The target was methionine--tRNA ligase from Nocardia, possibly a single domain of it: MIEIDDFTKIDIRVGTVVECTEIAGSHSILRLTVDFGDGVSRTVLSGLKKLYSPADLLGYSFAFIVNLRPRVMMGQESQGMMLTIESDPPALLPVSPEIAPGSRLL

The starting design was a 76-residue minibinder: SVEALEAALEEVMAHYRQLVKQFQEANRKLQKSSSREERRRLRQRLRELAKERDSARMKARMLERAIEEEKARQAQ

Modelled complex:
């Protein structure tokens, strides 16, 4: 059980994927460059490679947690986390293209 | 051939990256616009770009599948 104040500590924003590349030597991780509409891009590493290609992600918008402590994976820094549906197979949760990048989720 | 298919895929992905730039520009303009009519036109453009993006995605996935099939055939 958490309080509403605990939830409001999490910063969740709409971001648009503007670059998507594979990481050499990784079987599971895609490197995303995500635009949040403020002129600042962030790098997000996500374990989507087995199920999804860059064509499934480029130009699409998703929800991201943007205030996680950065972590290093495969020698690269990840500056956020994409929210996905934990199902079998895992599912993407796209946001309508008309929603402005940087919009906050409540 | 695999080389021809890979060239076709890169062409689609280059188009895809141009669409991404157009999305970014339209969103930037929408965020700055105070005109009701301009905002309506920008939202319409975003929907049109989304249709082109979805079509390009289908083509890219078809080419990716064709490349994998041809590589498998060449490995026999």
């Amino acid at each position: 059980m958490i309080e509403i104040d605990d939830f409001t500590k999490i910063d969740i924003r709409v971001g648009t994927v503007v670059e998507c590349t594979e990481i050499a030597g990784s079987h599971s991780i895609l490197r995303l460059t995500v635009d949040f509409g403020d002129g600042v891009s962030r790098t997000v590493l996500s374990g989507l490679k087995k199920l999804y290609s860059p064509a499934d992600l480029l130009g699409y918008s998703f929800a991201f947690i943007v205030n996680l402590r950065p972590r290093v994976m495969m020698g690269q820094e990840s500056q956020g986390m994409m929210l996905t549906i934990e199902s079998d197979p895992p599912a993407l949760l796209p946001v309508s293209p008309e929603i402005a990048p940087g919009s906050r989720l409540l | 051939s695999v080389e021809a298919l890979e060239a076709a895929l890169e062409e689609v992905m280059a188009h895809y990256r141009q669409l991404v730039k157009q999305f970014q520009e339209a969103n930037r303009k929408l965020q700055k616009s105070s005109s009701r009519e301009e905002r309506r036109r920008l939202r319409q453009r975003l929907r049109e770009l989304a249709k082109e993006r979805d079509s390009a995605r289908m083509k890219a996935r078809m080419l990716e599948r064709a490349i994998e099939e041809e590589k498998a055939r060449q490995a026999q």

All structures here are computed, and every verdict on binding comes from calculation, not experiment.

The binder laid two helices against the target. On the first, Tyr16 and Val20 packed on target Leu58, Gln24 hydrogen-bonded to target Asp35, and Asn27 and Gln31 reached the target loop at Ala100 and Pro101. On the second, Arg47 formed a salt bridge with target Glu98, while Arg57 and Arg61 both paired with target Asp56. Each step swapped binder residues in the baseline, the best design up to that point.

## Step 1: N27H

The predicted outcome for N27H, against the starting baseline, was a large loss. Asn27 had packed on target Pro101, and with histidine there the binder had no reliable pose. A ring can sit well against proline, so the old contact did not explain the loss.

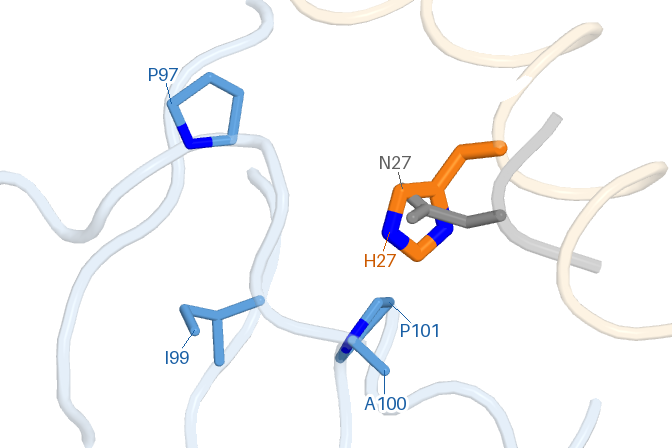
N27H near target Pro97 and Pro101, with the old side chain gray, the new one orange and target residues blue. Dashes in these pictures mark polar contacts in a single prediction; some don't hold up in repeat predictions, and the text doesn't count them.

## Step 2: R47Q, R53M, A60L, R61I

Together, R47Q, R53M, A60L and R61I were a major predicted setback, and left the placement uncertain. Arg47 and Arg61 had paired with target Glu98 and Asp56, Arg53 had hydrogen-bonded to the backbone of target Gly59, and Ala60 had only grazed target Ala55. Removing positive charge opposite acidic residues was a plausible cause, though no swap was isolated.

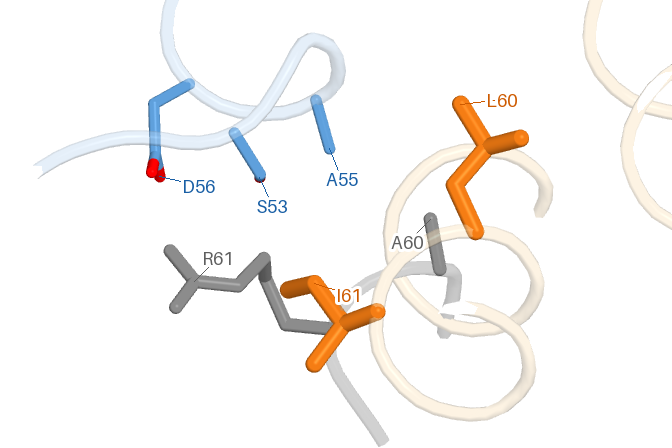
R61I and A60L near target Ser53, Ala55 and Asp56.

## Step 3: Q31E, D54I, R57I, E64D

Combining Q31E, D54I, R57I and E64D badly hurt predicted binding, with no dependable pose. Isoleucine could reproduce neither Asp54's hydrogen bond to target Tyr60 nor Arg57's salt bridge. Gln31 had bonded to the backbone of target Pro101 and Glu64 to target Ser53, so all the swaps disturbed polar contacts.

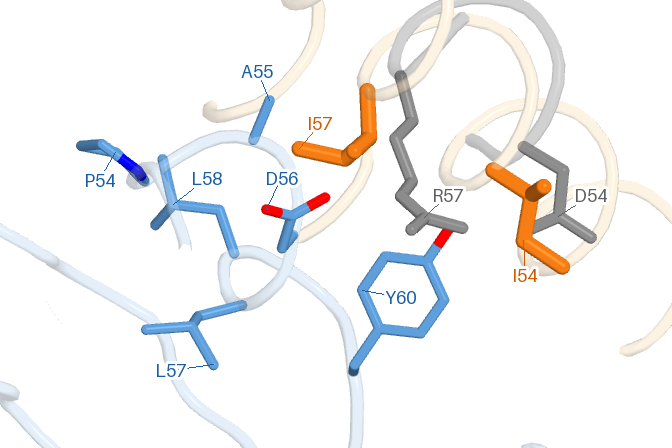
R57I and D54I, overlaid on the baseline pose, near target Asp56 and Tyr60.

## Step 4: R57Y

For R57Y, the prediction was a steep loss of affinity, and the complex could not be modelled with confidence. Arg57 had packed on target Ala55, Asp56 and Tyr60 while pairing with the aspartate. Tyrosine offers bulk without charge, suggesting that this site needed arginine's flexible stem and positive tip.

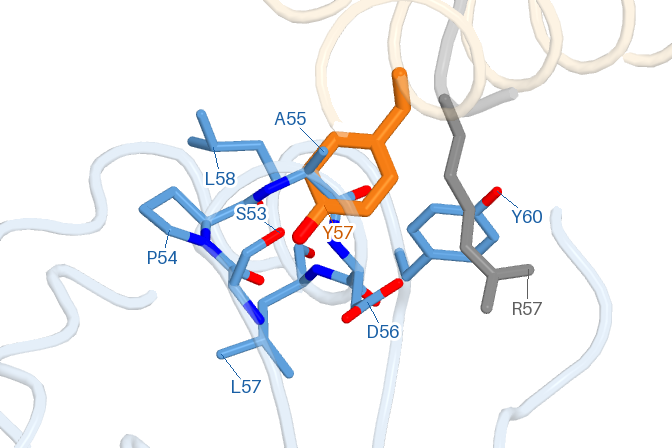
R57Y, overlaid on the baseline pose, near target Ala55, Asp56 and Tyr60.

## Step 5: A60L

The computed effect of A60L was strongly unfavorable, with no convincing pose. Binder Ala60 had lain just within reach of target Ala55. That faint contact may have marked a gap too narrow for leucine, and this swap alone could have accounted for step 2.

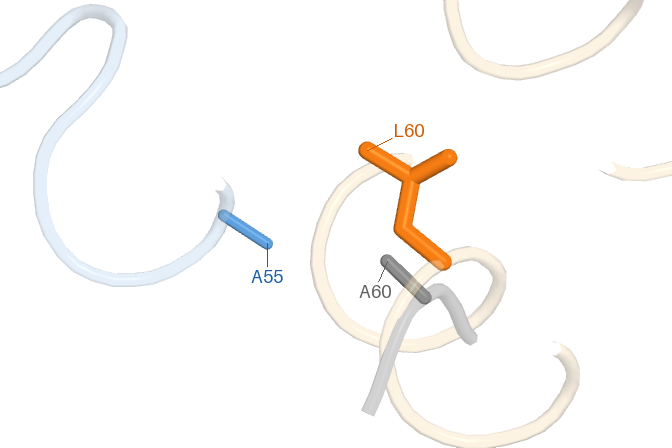
A60L beside target Ala55.

## Step 6: M13L, Q31M, D54E, E64D

Against the baseline, M13L, Q31M, D54E and E64D gave a large predicted loss and an uncertain pose. Met13 had brushed target Pro54, Ala55 and Leu58. Methionine could not keep Gln31's backbone hydrogen bond, and the acidic swaps changed the reach toward target Tyr60 and Ser53. Their separate costs were unknown.

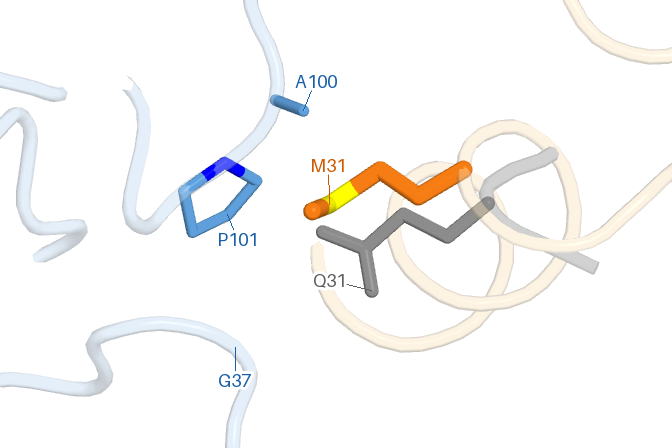
Q31M, overlaid on the baseline pose, near target Gly37, Ala100 and Pro101.

## Step 7: V20A, F23Y, D54V, R57L

V20A, F23Y, D54V and R57L amounted to a severe computed setback, without a trustworthy pose. Val20 had packed on target Val18 and Leu58, and Phe23 had skimmed target Gly59 and Pro97. Alanine probably filled that hydrophobic patch less well, while valine and leucine lacked the polar groups that had held target Tyr60 and Asp56.

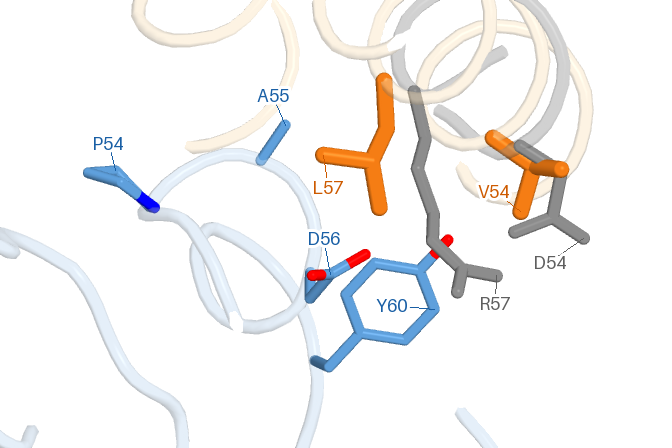
R57L and D54V, overlaid on the baseline pose, near target Asp56 and Tyr60.

## Step 8: L46K, R47N, D54Y, E64D

The L46K, R47N, D54Y and E64D changes sharply weakened modelled binding, and no clear pose emerged. Leu46 had sat at the edge of target Pro97 and Glu98. Any charge supplied by Lys46 apparently did not make up for losing Arg47's salt bridge and altering the partners of target Tyr60 and Ser53.

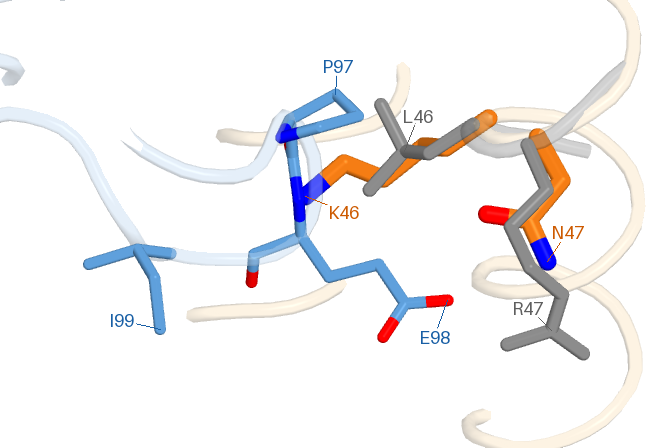
L46K and R47N, overlaid on the baseline pose, near target Pro97 and Glu98.

## Step 9: Q24L, Q31M, R47E, E64K

With Q24L, Q31M, R47E and E64K, predicted affinity fell heavily and the placement became unreliable. Leucine could not keep Gln24's hydrogen bond to target Asp35, nor methionine Gln31's bond. Glu47 would have faced target Glu98 with a like charge, and Lys64 reversed the charge beside target Ser53. Any of these might have contributed.

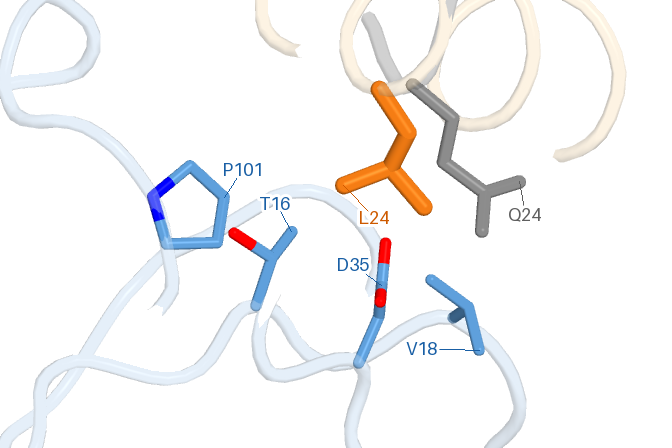
Q24L, overlaid on the baseline pose, near target Val18 and Asp35.

## Step 10: M13F, R43M, R47K, D54A

M13F, R43M, R47K and D54A were highly unfavorable for predicted binding, yielding no firm pose. Met13 and Arg43 had made only marginal contacts, the latter with target Glu98. Lysine preserved the charge at position 47, so likelier suspects included the bulk of Phe13 and alanine's inability to bond to target Tyr60.

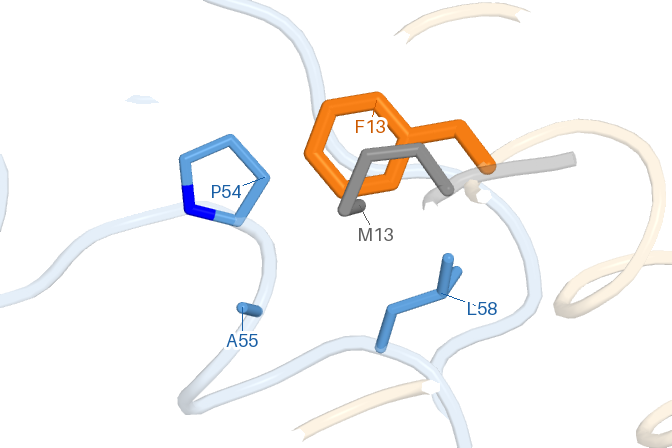
M13F near target Pro54, Ala55 and Leu58.

## Step 11: F23G, R43K, R57Y, E64N

The computed outcome for F23G, R43K, R57Y and E64N was a large loss, with the pose unresolved. R57Y had already been enough for such a result in step 4. Glycine also removed Phe23's ring near target Pro97, and Asn64 shortened the reach toward target Ser53.

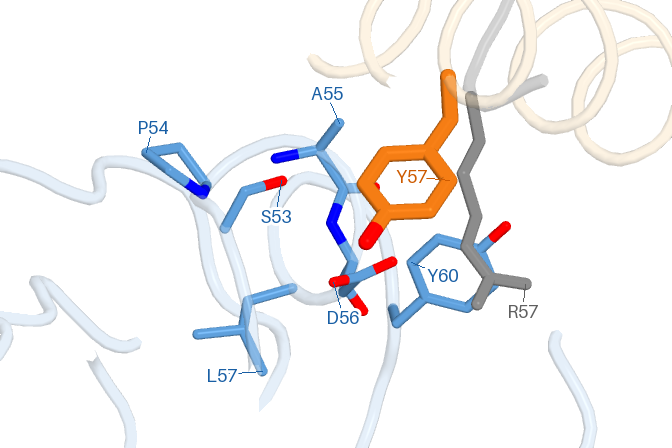
R57Y, overlaid on the baseline pose, near target Ser53, Asp56 and Tyr60.

## Step 12: Q18E, N27H, K51E, A56G

Q18E, N27H, K51E and A56G brought a large predicted improvement, and all were carried into the new baseline. His27 kept the packing on target Pro101 and added a hydrogen bond to the backbone of target Pro97. Binder Met13 now packed on target Pro54, and binder Arg43 on target Glu98.

Binder positions 18, 51 and 56 had no steady target contact before or after. Yet N27H alone had fared poorly, so at least one of these swaps mattered, perhaps through overall charge or the set of the helices. The contacts did not show how.

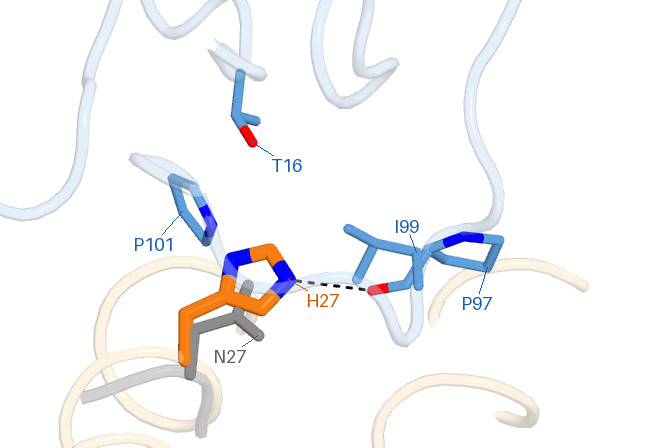
N27H near target Thr16, Pro97, Ile99 and Pro101.

## Step 13: Y16M

The Y16M change helped predicted binding and was kept in the baseline. Tyr16 had packed on target Ala55 and Leu58 and hydrogen-bonded to the Ala55 backbone, whereas methionine only brushed them. Binder His27 gained packing on target Glu98, while binder Gln31 and Arg43 lost theirs on target Ala100 and Glu98, respectively. The slimmer side chain may have let the helix settle differently, but the contacts offered no clear explanation.

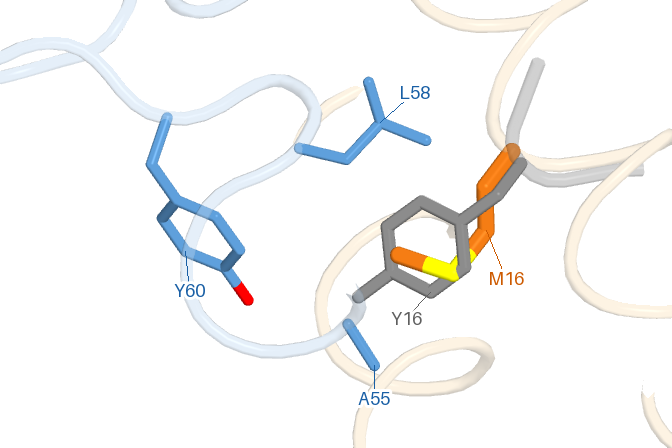
Y16M near target Ala55, Leu58 and Tyr60.

## Step 14: H27R, Q31K, D54E, A75N

For H27R, Q31K, D54E and A75N, the prediction was lower affinity. Arg27 kept the bond to target Pro97 and added bonds to target Thr16 and Ser61, but gave up histidine's packing on target Glu98 and Ala100. Binder Arg47 also lost packing on Glu98. Glu54 still bonded to target Tyr60, while Lys31 and Asn75 made no lasting contact. A snug fit against the loop may have been worth more than extra hydrogen bonds.

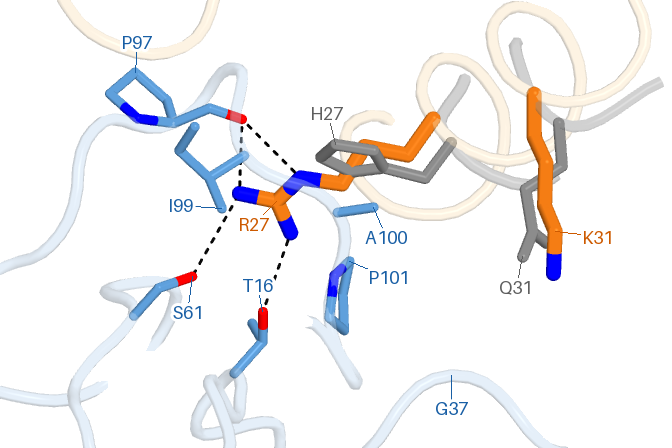
H27R and Q31K near target Thr16, Gly37, Ser61, Pro97 and Pro101.

## Step 15: R17I, L46I, R53E, R61M

The modelled effect of R17I, L46I, R53E and R61M was very unfavorable, and the pose was no longer credible. Arg17 had grazed target Leu58, and Leu46 had packed on target Glu98. Glutamate could not donate Arg53's hydrogen bond to the backbone of target Gly59, nor could methionine keep Arg61's salt bridge, making these the likelier causes.

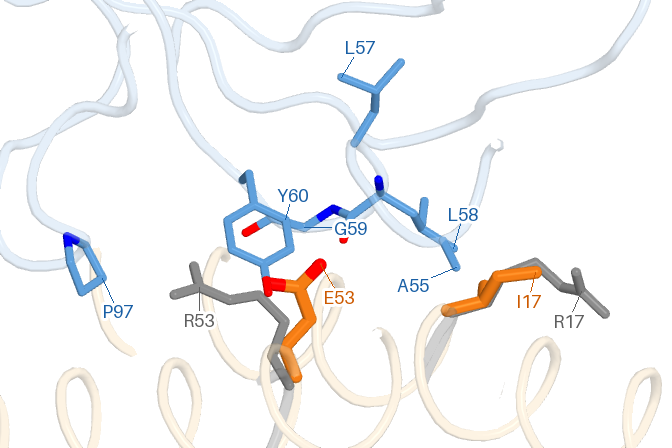
R53E and R17I, overlaid on the baseline pose, near target Leu58, Gly59 and Tyr60.

## Step 16: M16F, Q24I, R57V, E64Q

Relative to the baseline, M16F, Q24I, R57V and E64Q produced a large predicted loss. Phe16 packed on target Ala55 and Leu58, and Gln64 kept the bond to target Ser53. However, Ile24 traded the hydrogen bond to target Asp35 for packing on target Val18. Val57 touched only target Tyr60, losing the salt bridge, and binder Arg61 stopped packing on target Asp56. Added hydrophobic contact apparently could not replace the hold on the aspartates.

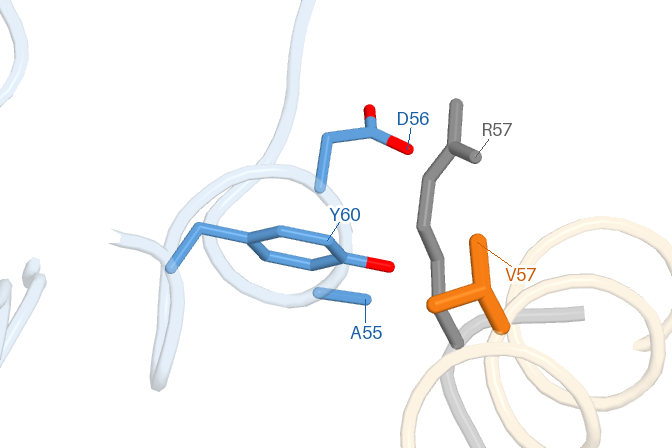
R57V near target Ala55, Asp56 and Tyr60.

## Step 17: K21R, H27R, R41K, E64T

K21R, H27R, R41K and E64T were a predicted setback. Binder positions 21 and 41 made no consistent target contact in either form. Arg27 again bonded to target Thr16 while losing packing on target Glu98 and Ala100, and the shorter Thr64 lost the bond to target Ser53. Binder Arg57 and Arg61 also lost packing on target Ala55 and Asp56, respectively. Arginine at position 27 had now accompanied two losses, though never alone.

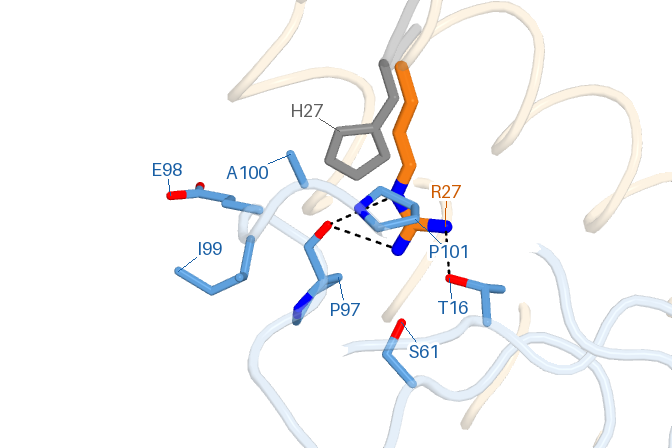
H27R near target Thr16, Pro97, Glu98, Ala100 and Pro101.

## What this target wants

The best design came from step 13 and carried Y16M, Q18E, N27H, K51E and A56G. Its interface was modelled with confidence, and its predicted binding was far better than at the start: SVEALEAALEEVMAHMRELVKQFQEAHRKLQKSSSREERRRLRQRLRELAEERDSGRMKARMLERAIEEEKARQAQ

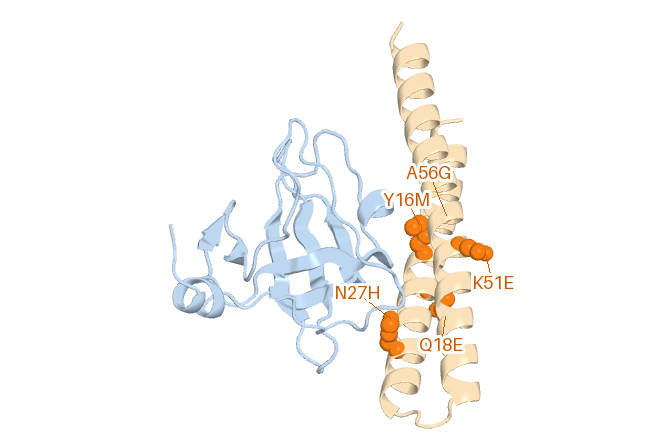
The final complex, with the target pale blue, the binder pale orange and side chains that differ from the start as orange spheres.

On the second helix, the predictions favor arginines at 57 and 61 facing target Asp56, at 47 facing target Glu98, and at 53 against target Gly59 and Tyr60. They also favor hydrogen-bonding partners for target Tyr60 and Ser53, here Asp54 and Glu64, with Leu46 and Ala50 packing on the target's Pro97–Glu98 loop. Only Arg57 among these was tested alone.

On the first helix, they favor hydrophobic Met13, Val20 and Phe23 against target Pro54, Val18 and Pro97, respectively, Gln24 bonded to target Asp35, and methionine over tyrosine at 16. His27 suited the target loop from Pro97 to Pro101, but paid off only in the company of Glu18, Glu51 and Gly56, so these binder residues are best kept together.

The predictions argue against bulk at binder position 60, an uncharged residue at 57, and trading the polar contacts for hydrophobic ones. More tentatively, they disfavor arginine at 27.